The nanobody studied here covers a mostly helical surface on a bacteriocin immunity protein from Listeria weihenstephanensis. Aromatic and aliphatic side chains lie there among lysines, beside a short loop that carries a histidine.

Target sequence: MEQGSKQLVHELYNSLEQPDMKEVKDALLKVYAKLKDEDSKDNIALIGPLVKFIYFTAFAQKLHFNEEQNKLIGKLSDIGKTAHPEGLLRPSIRPF

Starting nanobody: QVQLVESGGGLVQAGGSLRLSCTASGRTSGIYNMAWFRQAPGKERDRVSAISLRFGFTWYHDSVKGRFTISRDNAKNTVYLQMNSLKPEDTAVYYCAATTSIGSLRPEYFDYWGQGTQVTVSS

Co-folded model of the target and the binder:
Amino acid sequence: MEQGSKQLVHELYNSLEQPDMKEVKDALLKVYAKLKDEDSKDNIALIGPLVKFIYFTAFAQKLHFNEEQNKLIGKLSDIGKTAHPEGLLRPSIRPF
Amino acid sequence: QVQLVESGGGLVQAGGSLRLSCTASGRTSGIYNMAWFRQAPGKERDRVSAISLRFGFTWYHDSVKGRFTISRDNAKNTVYLQMNSLKPEDTAVYYCAATTSIGSLRPEYFDYWGQGTQVTVSS
């Protein structure tokens, strides 16, 4: 299985060394504390709003994410889109 | 390989309105933000407005807040700038731009640019 949402949040948090990333880091930490080790409907439901917050904050505060950070956020964005509450008809994570 | 085509510019009297359109074609699936910039004679290109294509967040330069509205029609891959209460200082070439980067609205992060459309506001 590819990286889960908890590992991706952890990696993104650790990559944010720029001083203007405090609000994004705070949100990542809050969500990380709620994520279970295995991806679930509950994890995916947290990831969608987190990604929306990251996009909004970057837009409003004109933050710049480097290539690695953009890639991690993109993977989280894909995970946040995959939720169907019941009866998943497609894989809930992207292999790439 | 995204092409951006602006339209809707022209000459208008102060207090008037114009609506600019920007249609994207080609491989548009990787675009995160679209924006309008403008460049007046003898000035640097400046940010006017931007829209997040996924979530619909909008941003406006303080000089245009309340007068300009950015919007998107996802079915047509088109972004609009409705410009109301136009002033002579709004005179500029208006450029549509698109980025594949999440976040910053700085010009160096916009990968695709239109050729521009002239807006002239007379007193």

Residues are numbered sequentially along each chain, without an antibody numbering scheme. The structures and the changes in binding all come from computation, and none has been measured. Each mutant is built on the template, the best design up to that point, and compared with it.

## Mutant 1: S52R

What happens when Ser52, in the binder's CDR2, becomes arginine?

Prediction: Computed binding goes down sharply, so the starting design remains the template. Ser52 rests against the target's Phe59, whereas the mutant cannot be placed reliably on the target. A long, positive side chain may be unwelcome on a surface bordered by lysines.

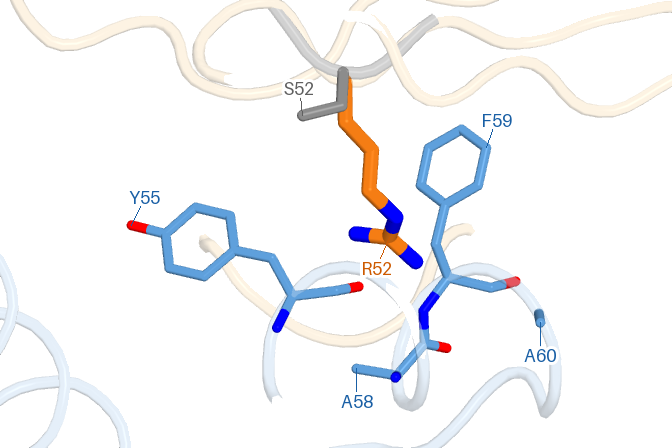
S52R overlaid on the template's pose near target Tyr55 and Phe59, with the old side chain in gray, the new one in orange and target residues in blue. In every panel, a dashed line is a polar contact in that particular model; the text follows the consensus of the predictions, so the two can differ.

## Mutant 2: Y32V/G103R/Y109D

How does the binder respond to Y32V in CDR1 with G103R and Y109D in CDR3?

Prediction: The combination is predicted to impair binding and is dropped. In the template, Tyr32 lies against target Tyr55, Tyr109 meets target His64, and Gly103 grazes target Ala58 and Leu63. The mutant has no dependable pose. Losing the rings or crowding the glycine's position could each be responsible.

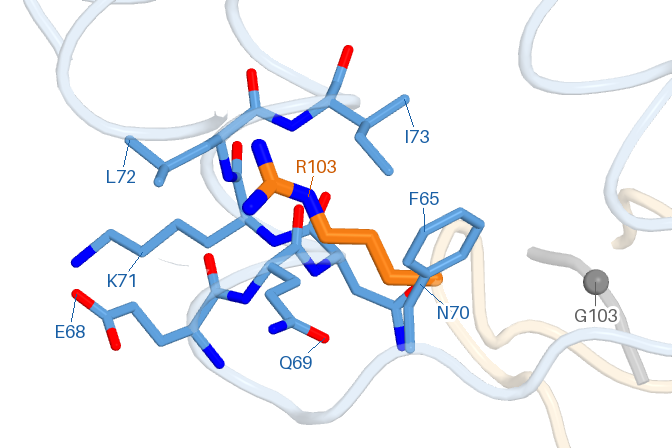
G103R overlaid on the template's pose, with target residues including Phe65, Asn70 and Ile73.

## Mutant 3: M34V

What does valine do in place of the binder's Met34, in CDR1?

Prediction: Computed binding goes down, and methionine stays. Met34 has no lasting contact with the target, so contacts do not explain why the mutant's placement becomes uncertain. This position usually faces the nanobody's core, where a shorter, branched side chain might alter the support for the loops.

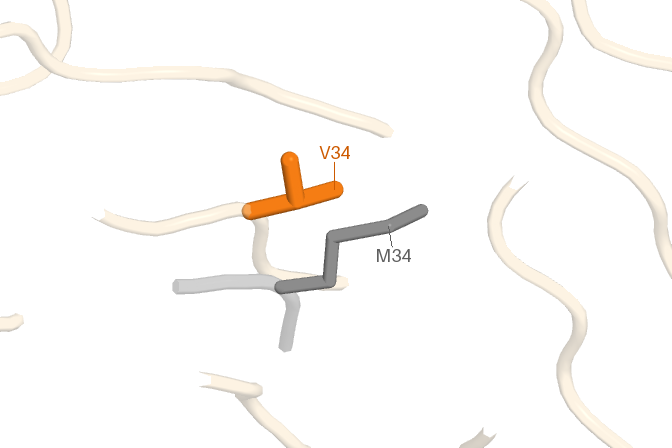
M34V, with no target residue near enough to be drawn.

## Mutant 4: S104Y

What follows from exchanging the binder's Ser104, in CDR3, for tyrosine?

Prediction: The substitution is predicted to diminish binding and is not kept. Ser104 forms a main-chain hydrogen bond with the backbone of target Leu63 and sits against target His64. No reliable pose emerges with tyrosine, perhaps because its ring is too bulky where the two backbones approach so closely.

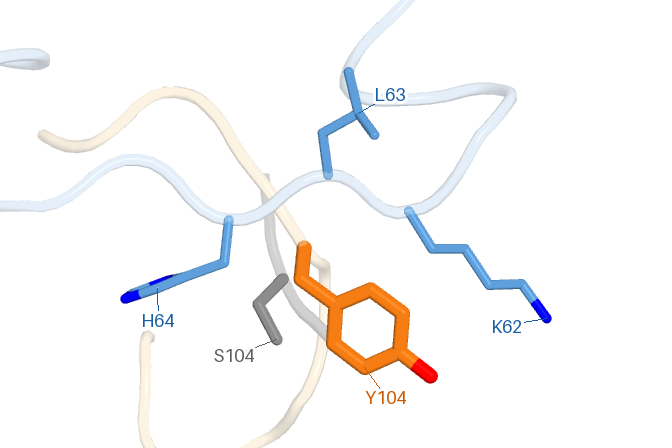
S104Y beside target Lys62, Leu63 and His64.

## Mutant 5: S52V/F55E/R106N

What is the effect of S52V and F55E in CDR2, joined by R106N in CDR3?

Prediction: Computed binding goes down, leaving the template unchanged. The binder's Phe55 normally covers target Val51, Lys52 and Tyr55, while its Ser52 touches target Phe59 and its Arg106 has no steady partner. The mutant's position is unresolved. Replacing a well-packed ring with a charge is a plausible cause, though it is not tested alone.

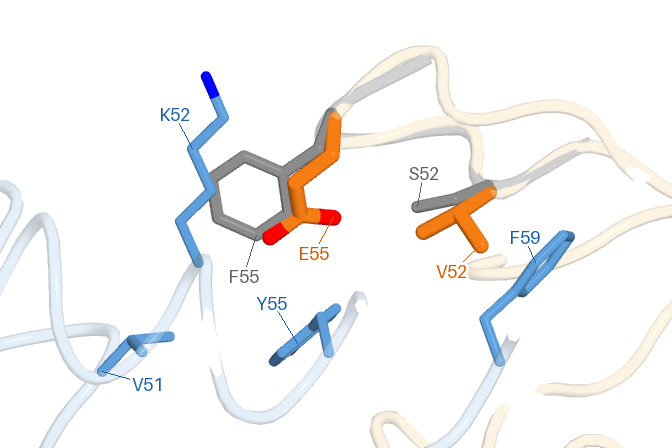
F55E and S52V overlaid on the template's pose, with target Val51, Lys52, Tyr55 and Phe59.

## Mutant 6: F57L

How does leucine compare with the binder's Phe57, in CDR2?

Prediction: Leucine is predicted to impair binding, so phenylalanine is retained. Its ring nestles among target Lys52, Tyr55, Phe56 and Phe59, and without it the complex cannot be modelled with confidence. Leucine is also hydrophobic, which suggests that this aromatic cluster needs the breadth or flatness of a ring.

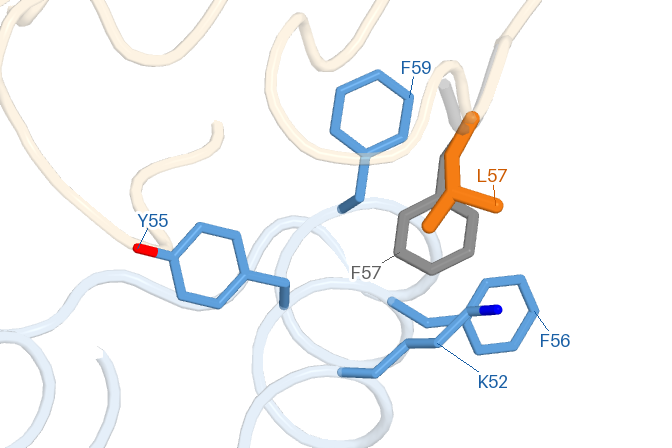
F57L overlaid on the template's pose, among target Lys52, Tyr55, Phe56 and Phe59.

## Mutant 7: S101G

What happens when the binder's Ser101, in CDR3, becomes glycine?

Prediction: Computed binding goes up, and this mutant becomes the template. Serine and glycine both only brush target Asn70, but farther along the loop the binder's Leu105 gains a contact with target Lys62. Glycine permits backbone angles that other residues resist, so it may let CDR3 settle more comfortably.

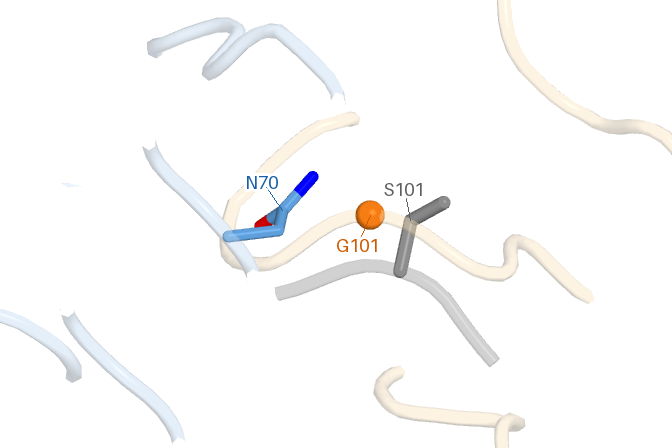
S101G next to target Asn70.

## Mutant 8: R54K

What comes of swapping the binder's Arg54, in CDR2, for lysine?

Prediction: The swap is predicted to diminish binding greatly and is set aside. Arg54 hydrogen-bonds to target Ser77 and leans on target Tyr55 and Lys81, despite sharing the latter's charge. With lysine, no trustworthy pose is found. This template may depend on the reach and hydrogen bonding of arginine's tip.

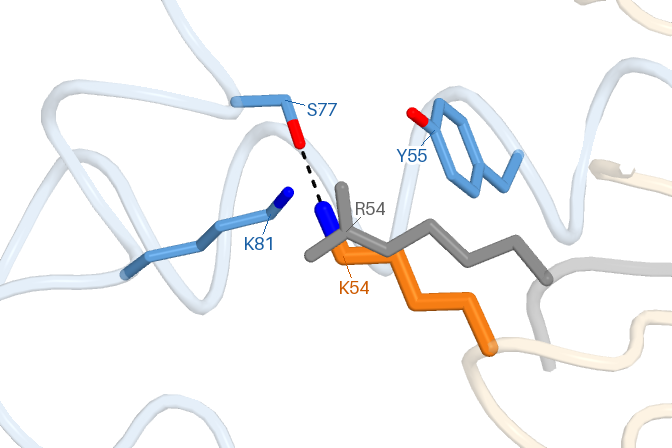
R54K with target Tyr55, Ser77 and Lys81.

## Mutant 9: T58Y/S104K/R106Y

How does the binder fare with T58Y in CDR2 plus S104K and R106Y in CDR3?

Prediction: Computed binding goes down steeply, and none of these is kept. The template's Ser104 hydrogen-bonds to target Leu63 and His64. Its Thr58 only skims target Phe59, as its Arg106 does target Asp20 and Lys62. The mutant lacks a convincing pose. A long side chain at 104 is again suspect, but either new tyrosine could contribute.

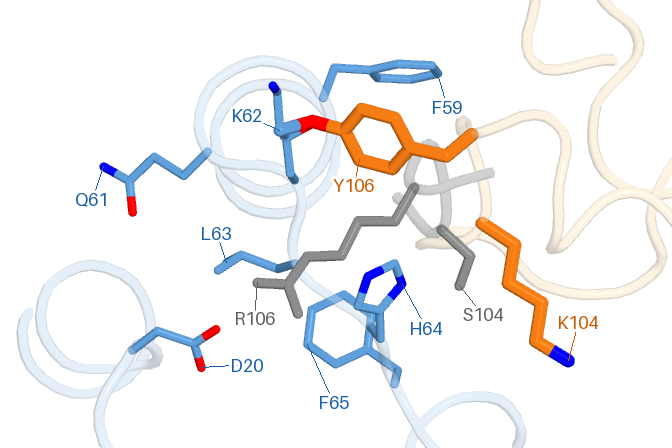
R106Y and S104K, with target residues including Asp20, Lys62, Leu63 and His64.

## Mutant 10: R54I

What does isoleucine do in place of the binder's Arg54?

Prediction: It is predicted to impair binding severely, so arginine stays. Isoleucine removes the like charge near target Lys81, but it cannot hydrogen-bond to target Ser77, and the mutant cannot be positioned reliably. In this template, arginine's contacts appear to outweigh any repulsion.

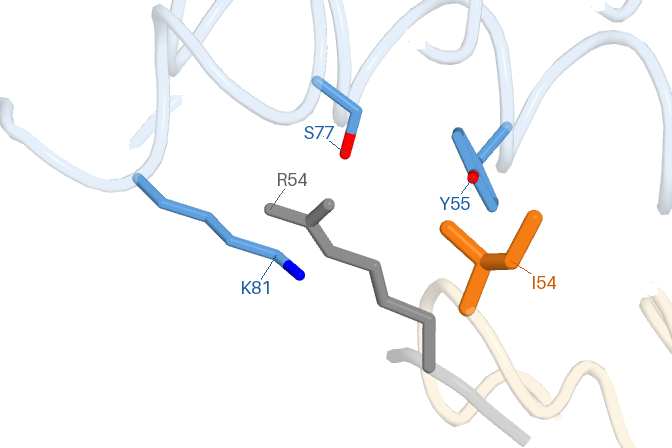
R54I overlaid on the template's pose, near target Tyr55, Ser77 and Lys81.

## Mutant 11: S52E

What happens when the binder's Ser52 becomes glutamate?

Prediction: Glutamate is predicted to boost binding greatly, giving a new template. Glu52 keeps the contact with target Phe59 and also reaches target Tyr55, although the binder's Asn33 loses touch with Phe59. Length alone seems an unlikely explanation, given the result with arginine. The negative charge may suit the lysine-bordered surface, though no salt bridge is seen.

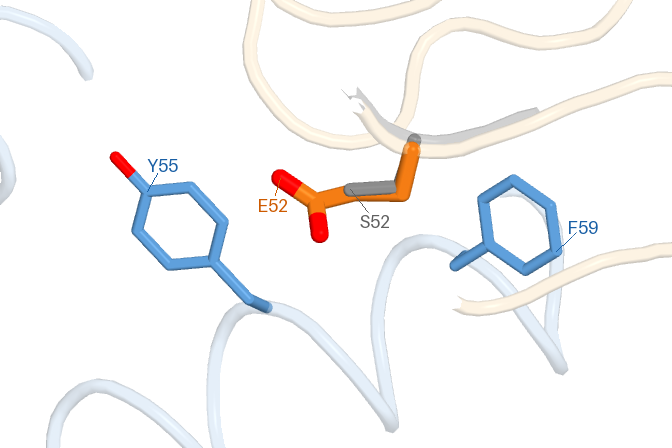
S52E with target Tyr55 and Phe59.

## Mutant 12: I51F/F55Q/Y109N

What results from I51F and F55Q in CDR2 together with Y109N in CDR3?

Prediction: Computed binding goes down a long way, and the template stands. The binder's Phe55 lies against target Lys52 and Tyr55, its Tyr109 against target His64, and its Ile51 hardly meets target Phe59. No dependable pose remains. Trading contacting rings for amides probably costs packing, but the separate effects are unknown.

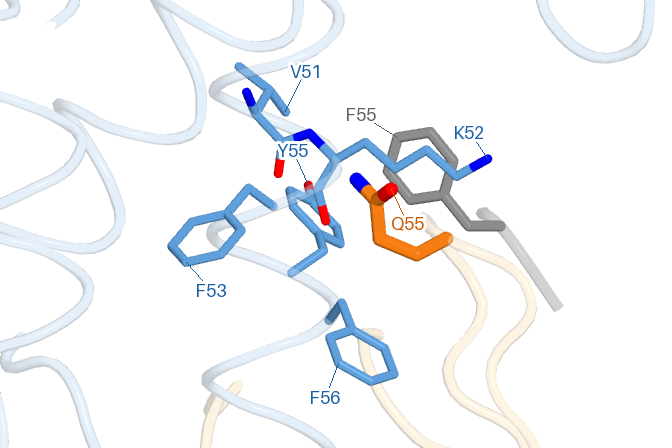
F55Q overlaid on the template's pose, with target residues including Val51, Lys52 and Tyr55.

## Mutant 13: S29I/R54K/S104D

What is the effect of one substitution in each CDR: S29I, R54K and S104D?

Prediction: Together they are predicted to improve binding, and all three enter the template. Position 29 has no steady target contact before or after. Lys54 still touches target Tyr55 but gives up Ser77 and no longer sits near the like charge of Lys81. Asp104 preserves the hydrogen bonds to target Leu63 and His64. Elsewhere, the binder's Asn33 regains target Phe59, and its Arg106 takes over from framework Arg47 in resting against target Lys62.

No single substitution can take the credit. R54K alone was predicted to be very damaging in an earlier template, so its effect evidently depends on its surroundings, which now include Glu52.

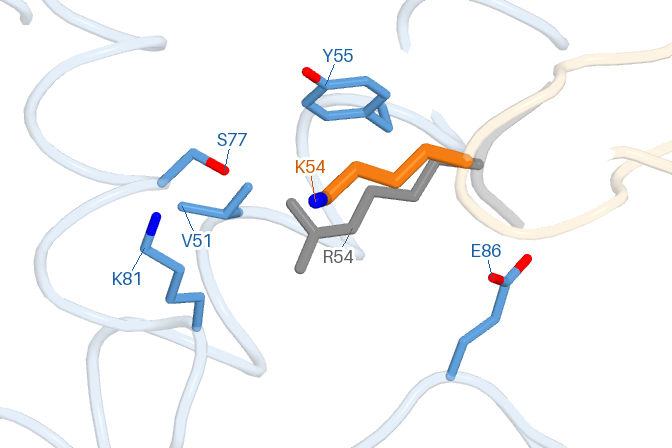
R54K with target residues including Tyr55, Ser77 and Lys81.

## Mutant 14: G101S/D104S/L105G

What happens in CDR3 when positions 101 and 104 return to serine and Leu105 becomes glycine?

Prediction: Computed binding goes down, so the template is kept. Ser101 gains a hydrogen bond to the backbone of target Phe65, while Ser104 holds target Leu63 but loses the bond to His64. Gly105 gives up leucine's contact with target Phe59 and only grazes Lys62. The pose shifts, and the binder's Arg106 also leaves Lys62. The new bond apparently cannot offset these losses.

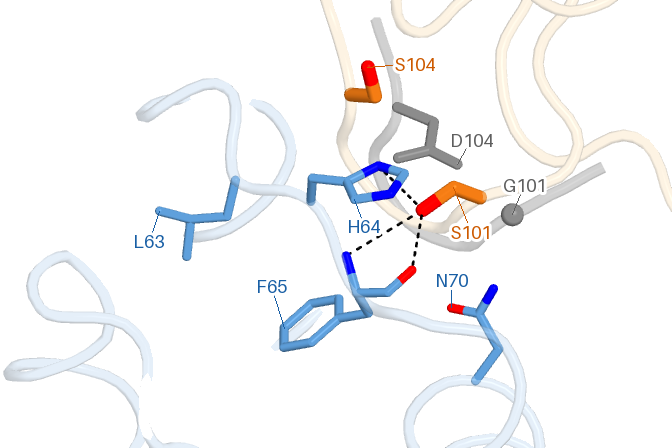
D104S and G101S with target Leu63, His64, Phe65 and Asn70.

## Mutant 15: F55Q

What does glutamine do at the binder's position 55 when nothing else changes?

Prediction: It is predicted to diminish binding drastically and is discarded. Phe55 lies against target Lys52 and Tyr55, and the mutant has no credible pose. A polar amide probably cannot replace the ring's nonpolar surface. This substitution alone could account for the outcome of mutant 12.

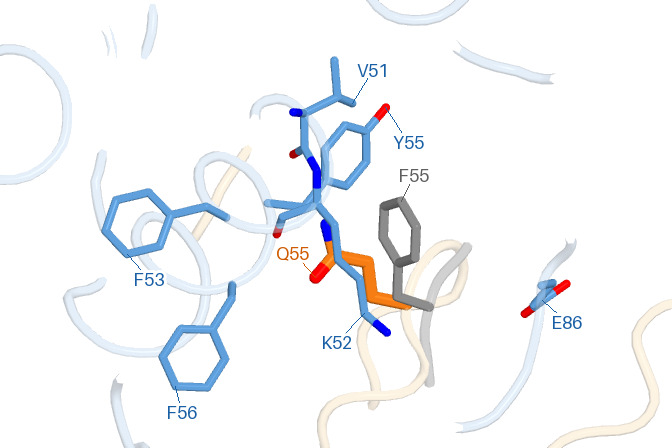
F55Q overlaid on the template's pose, with target residues including Lys52, Tyr55 and Phe56.

## Mutant 16: Y32I/A50L/L105W

How do Y32I in CDR1, A50L in CDR2 and L105W in CDR3 act together?

Prediction: Computed binding goes down heavily, and the template is unchanged. Ile32 scarcely reaches target Tyr55, which tyrosine rested against. Leu50 still meets target Phe59, and Trp105 keeps Phe59 and Lys62 while adding a hydrogen bond to the Phe59 backbone. However, the binder's Asn33 loses Phe59 and its Arg106 loses Lys62. The larger side chains may crowd out their neighbors, or the missing ring may matter more.

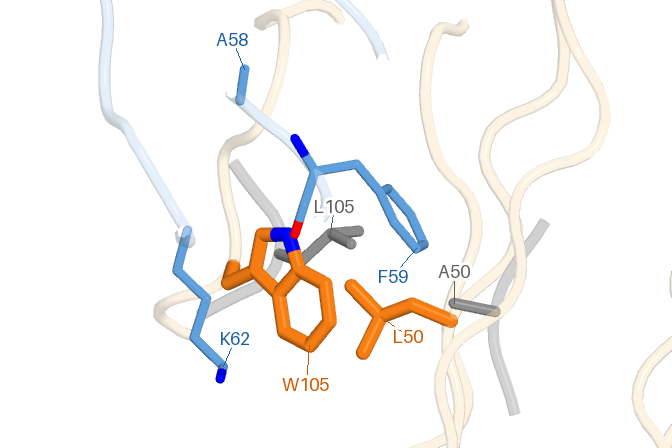
L105W and A50L with target Ala58, Phe59 and Lys62.

## Mutant 17: Y32R/F57L/Y109F

What follows from Y32R in CDR1, F57L in CDR2 and Y109F in CDR3?

Prediction: This set is predicted to impair binding greatly and is not adopted. The template's Tyr32 touches target Tyr55, its Phe57 sits in the target's aromatic cluster, and its Tyr109 meets target His64. The mutant's placement is uncertain. F57L was already unfavorable alone, so little can be concluded about the other two.

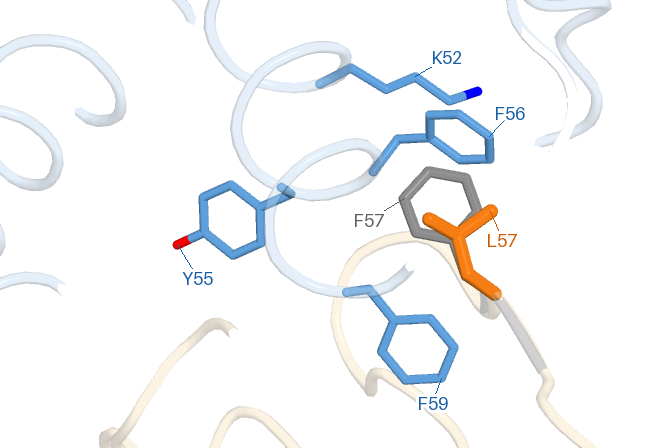
F57L overlaid on the template's pose, near target Lys52, Tyr55, Phe56 and Phe59.

## Mutant 18: K54R

What happens when the binder's Lys54 returns to arginine?

Prediction: Computed binding is essentially unchanged, and lysine stays. Arginine keeps the contact with target Tyr55 and recovers those with Ser77 and Lys81, along with the nearby like charge. These effects may cancel. The gain in mutant 13 therefore more likely comes from S104D or S29I, of which only the aspartate contacts the target.

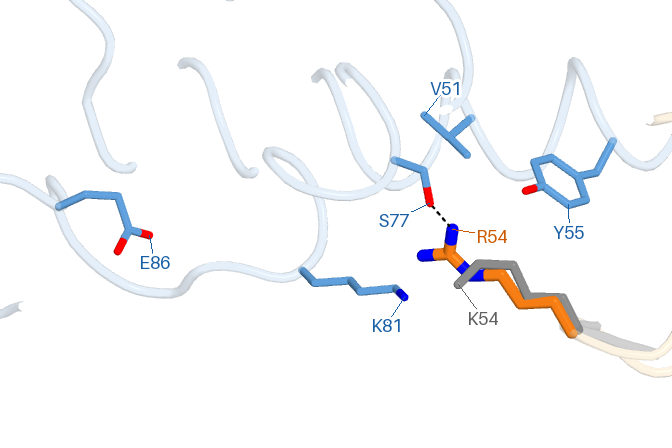
K54R with target residues including Tyr55, Ser77 and Lys81.

## What the target favors

The best design overall is mutant 13. It carries S29I/S52E/R54K/S101G/S104D and is predicted to bind far better than the starting nanobody, with a confidently modelled interface.

Final nanobody: QVQLVESGGGLVQAGGSLRLSCTASGRTIGIYNMAWFRQAPGKERDRVSAIELKFGFTWYHDSVKGRFTISRDNAKNTVYLQMNSLKPEDTAVYYCAATTGIGDLRPEYFDYWGQGTQVTVSS

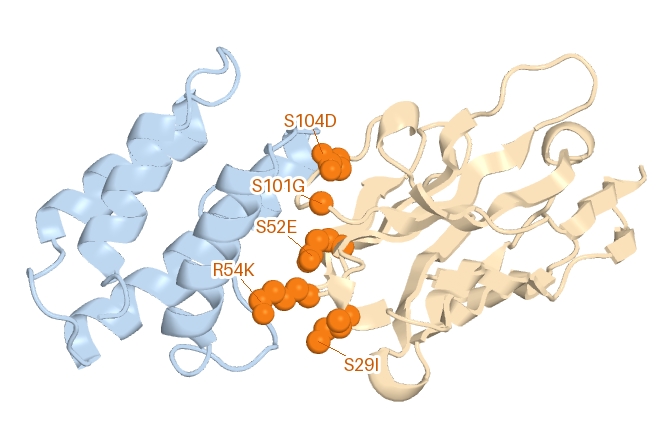
The whole final complex, with the target in pale blue, the binder in pale orange and side chains that differ from the start as orange spheres.

The modelled interface centers on the target's Tyr55 and Phe59. Facing them, the predictions favor phenylalanine at binder positions 55 and 57, and glutamate at 52. The binder's Tyr32, Asn33, Ala50, Trp59, Ile102 and Leu105 complete this cover, though none is varied alone. Ile102 also reaches target Phe65 and Ile73 and hydrogen-bonds through its backbone to target Asn70.

Along the target's loop from Lys62 to Phe65, the predictions favor a CDR3 with glycine at 101 and a short polar residue, aspartate or serine, at 104. Tyr109 lies against target His64, and every mutant that replaces it fares worse, always alongside other changes. Binder position 54 accepts lysine or arginine in the final design, but needs arginine in the earlier template lacking Glu52.

The predictions argue against arginine at binder position 52, a polar residue at 55, leucine at 57, bulk at 104 and valine at 34. They also discourage isoleucine at 54, at least in the one template where it is tried.